Q: The target is the molybdopterin synthase sulfur carrier subunit from Flavobacteriaceae.

Target sequence: MEVKLIYHGKLAELMKFATEPFHTEALTAADLSSELLKLHPELANSTFQLAQKNAIISGHDPISEGTIDIFPPFSGG

Starting nanobody, numbered sequentially: QVQLQESGGGLVQAGGSLRLSCAASGNSLRGYPMGWYRQAPGKEREFVAAIDNDGDTYYADSVKGRFTISRDNAKNTVYLQMNSLKPEDTAVYYCASIVPGYWGQGTQVTVSS

The predicted pose of the binder on its target:
């Protein structure tokens, strides 16, 4: 599936960009998180949250095509 | 909700080894990338090691070759094996889930010369 990753706040500074189109075979937030860490190991430097359709997603929560927002801790929720 | 508790810290001479444990309760760690972070007095918290869902591991350059992160999903526990310890490794060590960020209380590691 195709997703558009949007890095918010200090994560965009850490990544040196804010938006990343991404093809994923992941079906859950947990599997996507592991793919992101493989692609961008620097994300391990701080914790982060995933959100889709205005809801925080984690663990076995399903993901769908479209935008996935990536927030640093405490930057909004 | 996940509650994380670190243990295994203490005082050790340079060149020694320690094994830290991070026990989770309230939820399973399966499916969550986990990490170890540390904070020395007067410094910002820094990344030490991470282990993802697939078991791939990641290390800060300062600890590569000396530290090993692992997980035991049956015991709901993450470990940090620390070898060849140096005085600059002295810090409070924190276990955390990386996504989302749940943090433990920390365990003190002090390495004397």
């Amino acid at each position: 599936m195709e997703v558009k990753l949007i890095y918010h706040g200090k994560l965009a500074e850490l990544m040196k960009f804010a938006t990343e189109p991404f093809h994923t075979e992941a079906l859950t937030a947990a599997d996507l998180s592991s793919e992101l860490l493989k692609l961008h190991p620097e994300l391990a430097n701080s914790t982060f949250q995933l959100a889709q359709k205005n809801a925080i997603i984690s663990g076995h929560d399903p993901i769908s095509e479209g935008t996935i927002d990536i927030f640093p801790p405490f930057s909004g929720g | 909700q996940v509650q994380l508790q670190e243990s295994g810290g203490g005082l050790v001479q340079a060149g020694g080894s320690l094994r830290l444990s991070c026990a989770a309760s309230g939820n399973s760690l399966r499916g969550y990338p986990m990490g170890w972070y540390r904070q020395a007095p007067g410094k910002e918290r820094e990344f030490v090691a991470a282990i993802d869902n697939d078991g791939d591991t990641y290390y800060a350059d300062s600890v590569k070759g000396r530290f090993t992160i692992s997980r035991d999903n049956a015991k709901n526990t993450v470990y940090l094996q620390m070898n060849s310890l140096k005085p600059e490794d002295t810090a409070v060590y924190y276990c955390a889930s990386i996504v989302p960020g749940y943090w433990g209380q920390g365990t003190q590691v002090t390495v004397s010369s």

A: Every structure and change in binding described here is computed; none is measured.

Q: What does phenylalanine in place of the binder's Gly101 do?

A: Predicted affinity falls. This CDR3 glycine only grazes the target's Thr47 and Phe48. The mutant cannot be placed reliably, so its contacts offer no explanation.

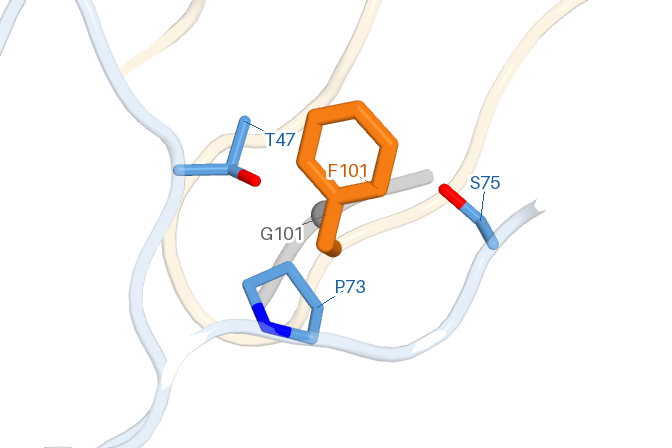
Phenylalanine replacing Gly101 near target Thr47, Pro73 and Ser75, with the old side chain gray, the new one orange and target residues blue. Only one of the repeated predictions is pictured each time, with dashes for its possible hydrogen bonds; the description keeps to bonds found in a majority of the models.

Q: And leucine in place of Ile98, also in CDR3?

A: The mutant is predicted to bind worse. Ile98 rests against target Phe48, and their backbones share a hydrogen bond. With leucine the binding mode is uncertain; isoleucine's branch near the backbone may help hold that pairing.

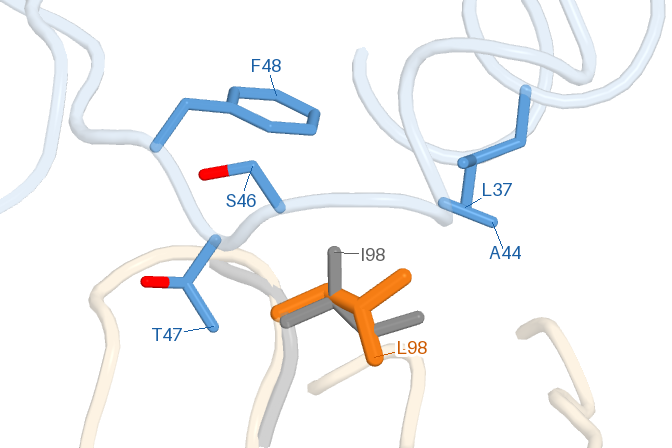
Leucine replacing Ile98, with target Leu37, Ala44 and Phe48.

Q: What about leucine in place of Asp52, in CDR2?

A: The prediction is essentially unchanged, so the incumbent, the best design so far, stays. Aspartate touches target Ser34 and forms a salt bridge with Lys38. Leucine lies against both and against Leu37, so nonpolar contact may compensate for the lost charge pair.

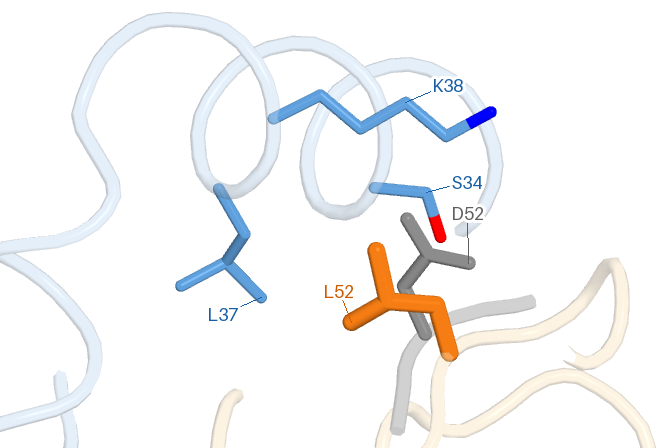
Leucine replacing Asp52, with target Ser34, Leu37 and Lys38.

Q: How does glutamine in place of the neighboring Asn53 fare?

A: It comes out behind in the prediction. Asn53 hydrogen-bonds to target Asp31 and, through backbone, to Ser34. No dependable pose emerges for glutamine, whose extra carbon may carry the amide past its partner.

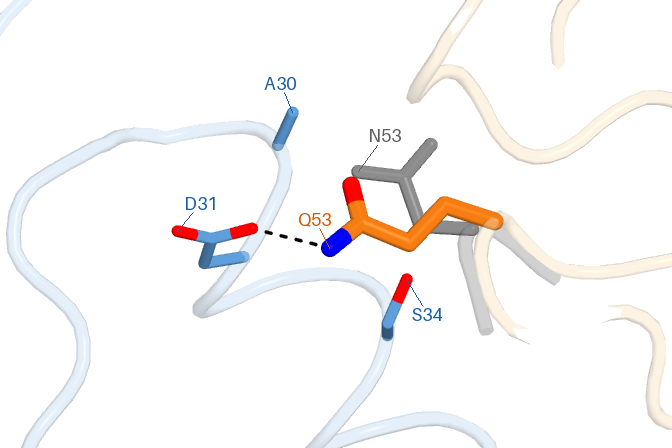
Glutamine replacing Asn53, with target Ala30, Asp31 and Ser34.

Q: Suppose leucine in place of Asp52 comes with isoleucine in place of Val99?

A: The calculation disfavors the pair. Val99, in CDR3, nestles against target Ser33, Phe48 and Leu50; the mutant's contacts are unresolved. Since Leu52 alone is neutral, crowding by the larger isoleucine is a reasonable suspicion.

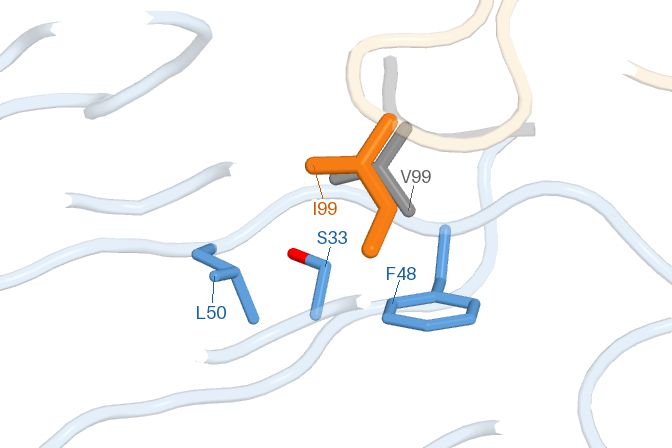
Isoleucine replacing Val99, with target Ser33, Phe48 and Leu50.

Q: What of leucine in place of both Asn53 and Pro100?

A: Predicted affinity drops. Leucine cannot make Asn53's side-chain hydrogen bond to target Asp31, and it lacks the rigidity of Pro100, which lies against target Gln49 and Ser58. The docking is uncertain, and either substitution could be responsible.

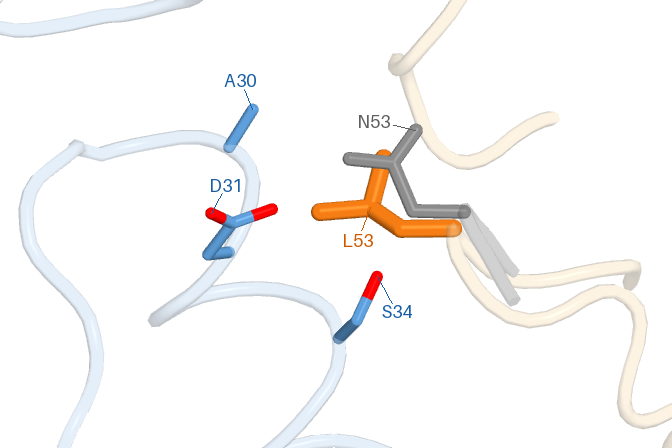
Leucine replacing Asn53, overlaid on the incumbent's pose, with target Ala30, Asp31 and Ser34.

Q: And tryptophan in place of Ile98?

A: This mutant is predicted to bind worse and has no trustworthy pose. The bulky ring may not fit where isoleucine's backbone pairs with target Phe48.

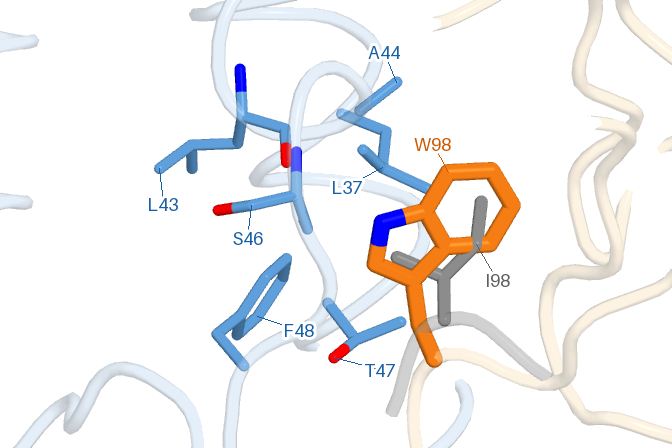
Tryptophan replacing Ile98, overlaid on the incumbent's pose, with target Leu37, Thr47 and Phe48.

Q: How about tyrosine in place of Val99?

A: It is disfavored by the calculation. Its contacts cannot be read, but together with the isoleucine mutant it suggests that target Ser33, Phe48 and Leu50 leave little room beyond a valine.

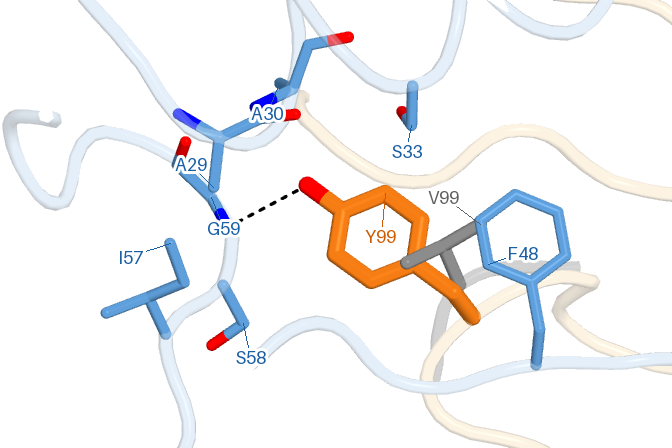
Tyrosine replacing Val99, with target Ala30, Ser33 and Phe48.

Q: Take threonine in place of Ile98, with leucine in place of Gly101.

A: Together they come out behind in the prediction, with no settled binding mode. Threonine keeps the branch but offers target Phe48 less nonpolar surface, while leucine adds bulk beside target Thr47. Their effects cannot be separated.

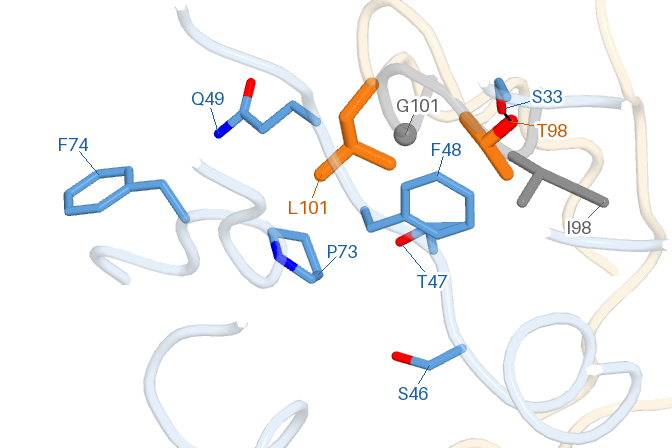
Threonine replacing Ile98 and leucine replacing Gly101, with target Thr47, Phe48 and Gln49.

Q: What happens with threonine in place of Ser97, in CDR3?

A: Predicted affinity rises sharply, and this becomes the incumbent. Both residues merely brush target Thr47, so contacts do not explain the gain. Threonine's preference for an extended backbone might steady the adjacent Ile98.

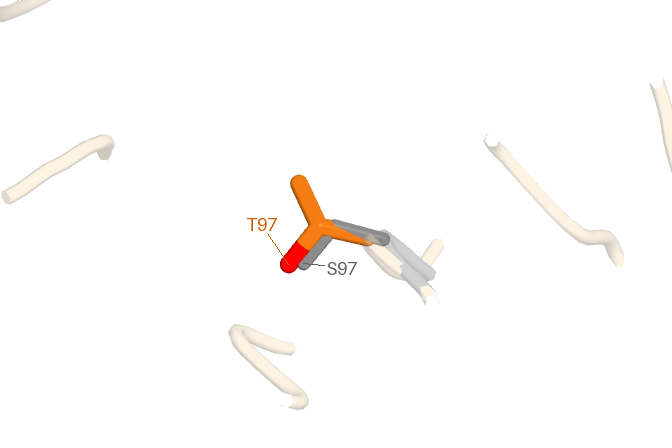
Threonine replacing Ser97, with no target residue close enough to draw.

Q: On that background, what does aspartate in place of Pro100 do?

A: The mutant is predicted to bind better and takes over as incumbent. Proline here only leans on target Ser58. Aspartate keeps that contact, hydrogen-bonds to the backbone of target Gly59 and pairs backbones with Phe48, plausibly using the amide hydrogen that proline lacks. CDR1 also engages: Ser28 makes a backbone hydrogen bond with target His60, while Tyr32 touches target Ala30 and bonds to Gly59's backbone.

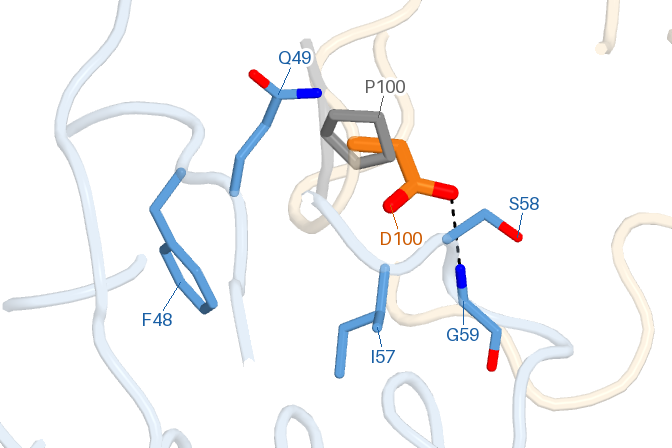
Aspartate replacing Pro100, with target Phe48, Ser58 and Gly59.

Q: With Thr97 and Asp100 present, what about phenylalanine in place of Gly101?

A: Predicted affinity falls steeply. Where glycine hardly meets the target, the ring lies against its Thr47, Phe48, Gln49 and Pro73. Those added contacts do not explain the loss; the loop may need glycine's flexibility or small size, which fits every substitution tried here.

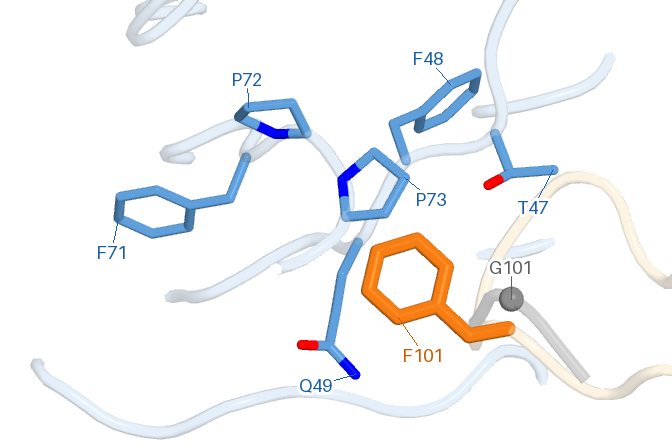
Phenylalanine replacing Gly101, with target Thr47, Phe48, Gln49 and Pro73.

Q: And tyrosine in place of Asp56, with glutamine in place of Tyr58?

A: The pair comes out far behind in the prediction and cannot be positioned with confidence. It removes Asp56's salt bridge to target Lys38 and the Tyr58 ring that covers target Leu37 and Pro41. Either CDR2 loss could matter.

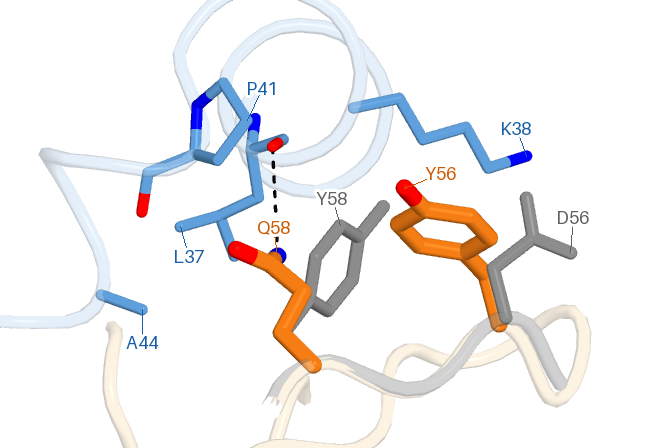
Tyrosine replacing Asp56 and glutamine replacing Tyr58, with target Leu37, Lys38 and Pro41.

Q: What about threonine in place of Ser28, with leucine in place of Asp52?

A: The calculation favors this mutant, making it the incumbent. Thr28 keeps the backbone hydrogen bond to target His60. Leu52 again trades a salt bridge for contact with target Ser34, Leu37 and Lys38, and the binder's Ile98 reaches that leucine as its Tyr58 leaves it. Leu52 alone is neutral in the starting design and Thr28 is never tested alone, so neither can claim the gain.

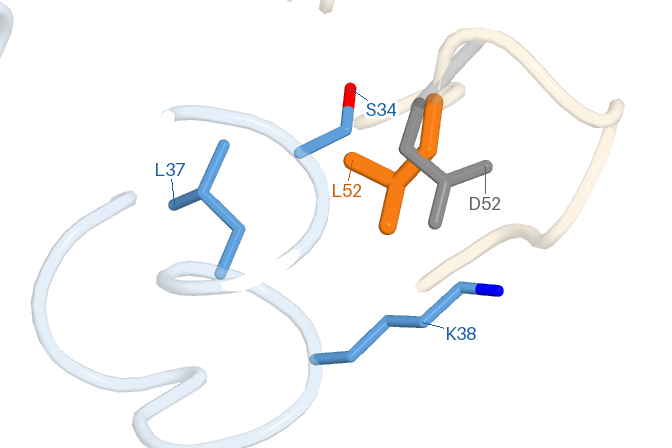
Leucine replacing Asp52, with target Ser34, Leu37 and Lys38.

Q: What follows from proline in place of Asp100?

A: The mutant is predicted to bind much worse. Contact with target Ser58 remains, but the hydrogen bonds to Phe48 and Gly59 vanish, as do CDR1's bonds to target His60 and Gly59. This mirrors the forward substitution, suggesting that Asp100 helps seat both loops.

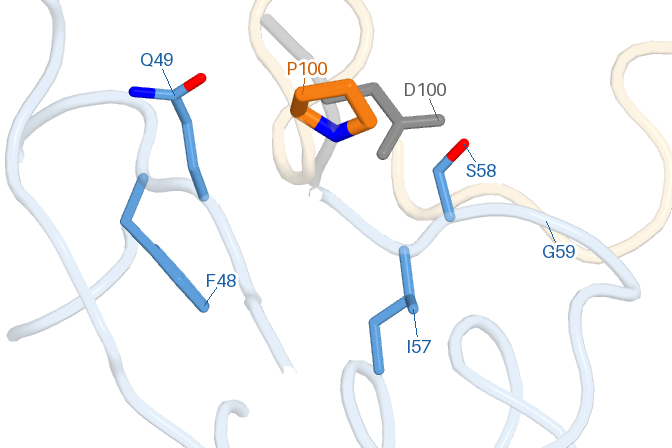
Proline replacing Asp100, with target Phe48, Ser58 and Gly59.

Q: And leucine in place of Gly31, in CDR1?

A: Predicted affinity declines. Glycine skims target Ala30, Asp31 and Ser34; leucine skims only Ala30. The binder's Thr28 and Tyr32 lose their hydrogen bonds to target His60 and Gly59, so the side chain probably displaces the loop.

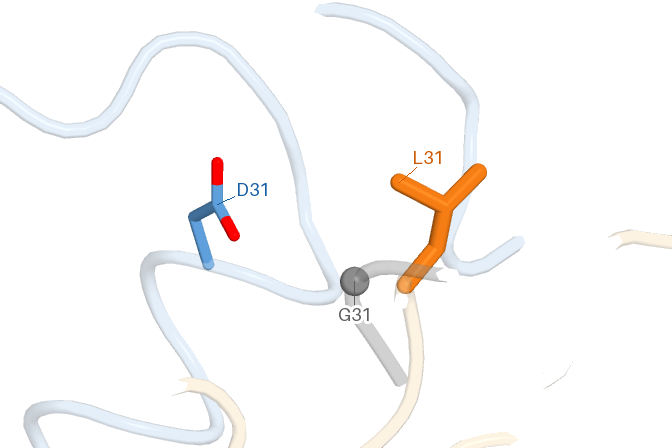
Leucine replacing the binder's Gly31, with target Asp31.

Q: How about lysine in place of both Arg30 and Tyr58?

A: The prediction is about level, and the incumbent stands. Arg30's faint contact with target His60 disappears, and Lys58 only grazes target Leu37 and Lys38 where tyrosine rests on Pro41. The binder's Pro33 gains contact with target Ser34, while Asn53 loses a hydrogen bond to it. Neither original side chain seems essential here.

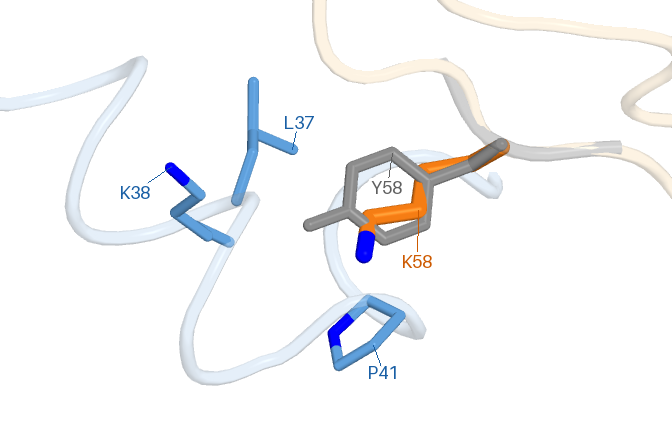
Lysine replacing Tyr58, with target Leu37, Lys38 and Pro41.

Q: Which design is best overall?

A: The one carrying Thr28, Leu52, Thr97 and Asp100, which has a confidently modelled interface and is predicted to bind far better than the start.

Its sequence: QVQLQESGGGLVQAGGSLRLSCAASGNTLRGYPMGWYRQAPGKEREFVAAILNDGDTYYADSVKGRFTISRDNAKNTVYLQMNSLKPEDTAVYYCATIVDGYWGQGTQVTVSS

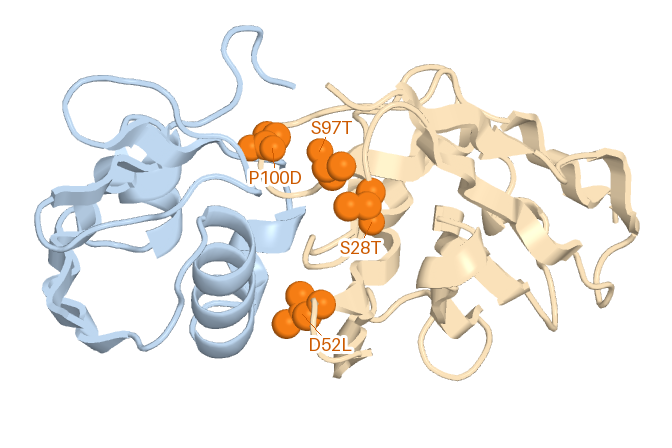
The final complex, with the target pale blue, the binder pale orange and side chains that differ from the start as orange spheres.

Q: What does this target want from a binder?

A: The predictions favor a CDR3 whose backbone pairs with target Phe48 at positions 98 and 100. That goes with threonine at 97, compact branched hydrophobes at Ile98 and Val99, and aspartate at 100 reaching target Gly59. In CDR1, Thr28 and Tyr32 hold target His60 and Gly59.

Along the target's helix, they favor the short amide of Asn53 for Asp31 and Ser34. Binder position 52 accepts leucine or aspartate, with Asp54 and Asp56 pairing with target Lys38. From the framework, Tyr37 and Phe47 meet target Ala44, and Trp103 meets target Thr47, though none is varied.

The calculation disfavors proline at binder position 100, reshaping Ile98, enlarging Val99, lengthening Asn53, and exchanging Asp56 and Tyr58 together for tyrosine and glutamine. It also disfavors bulk at Gly31 or Gly101, even when that adds contacts.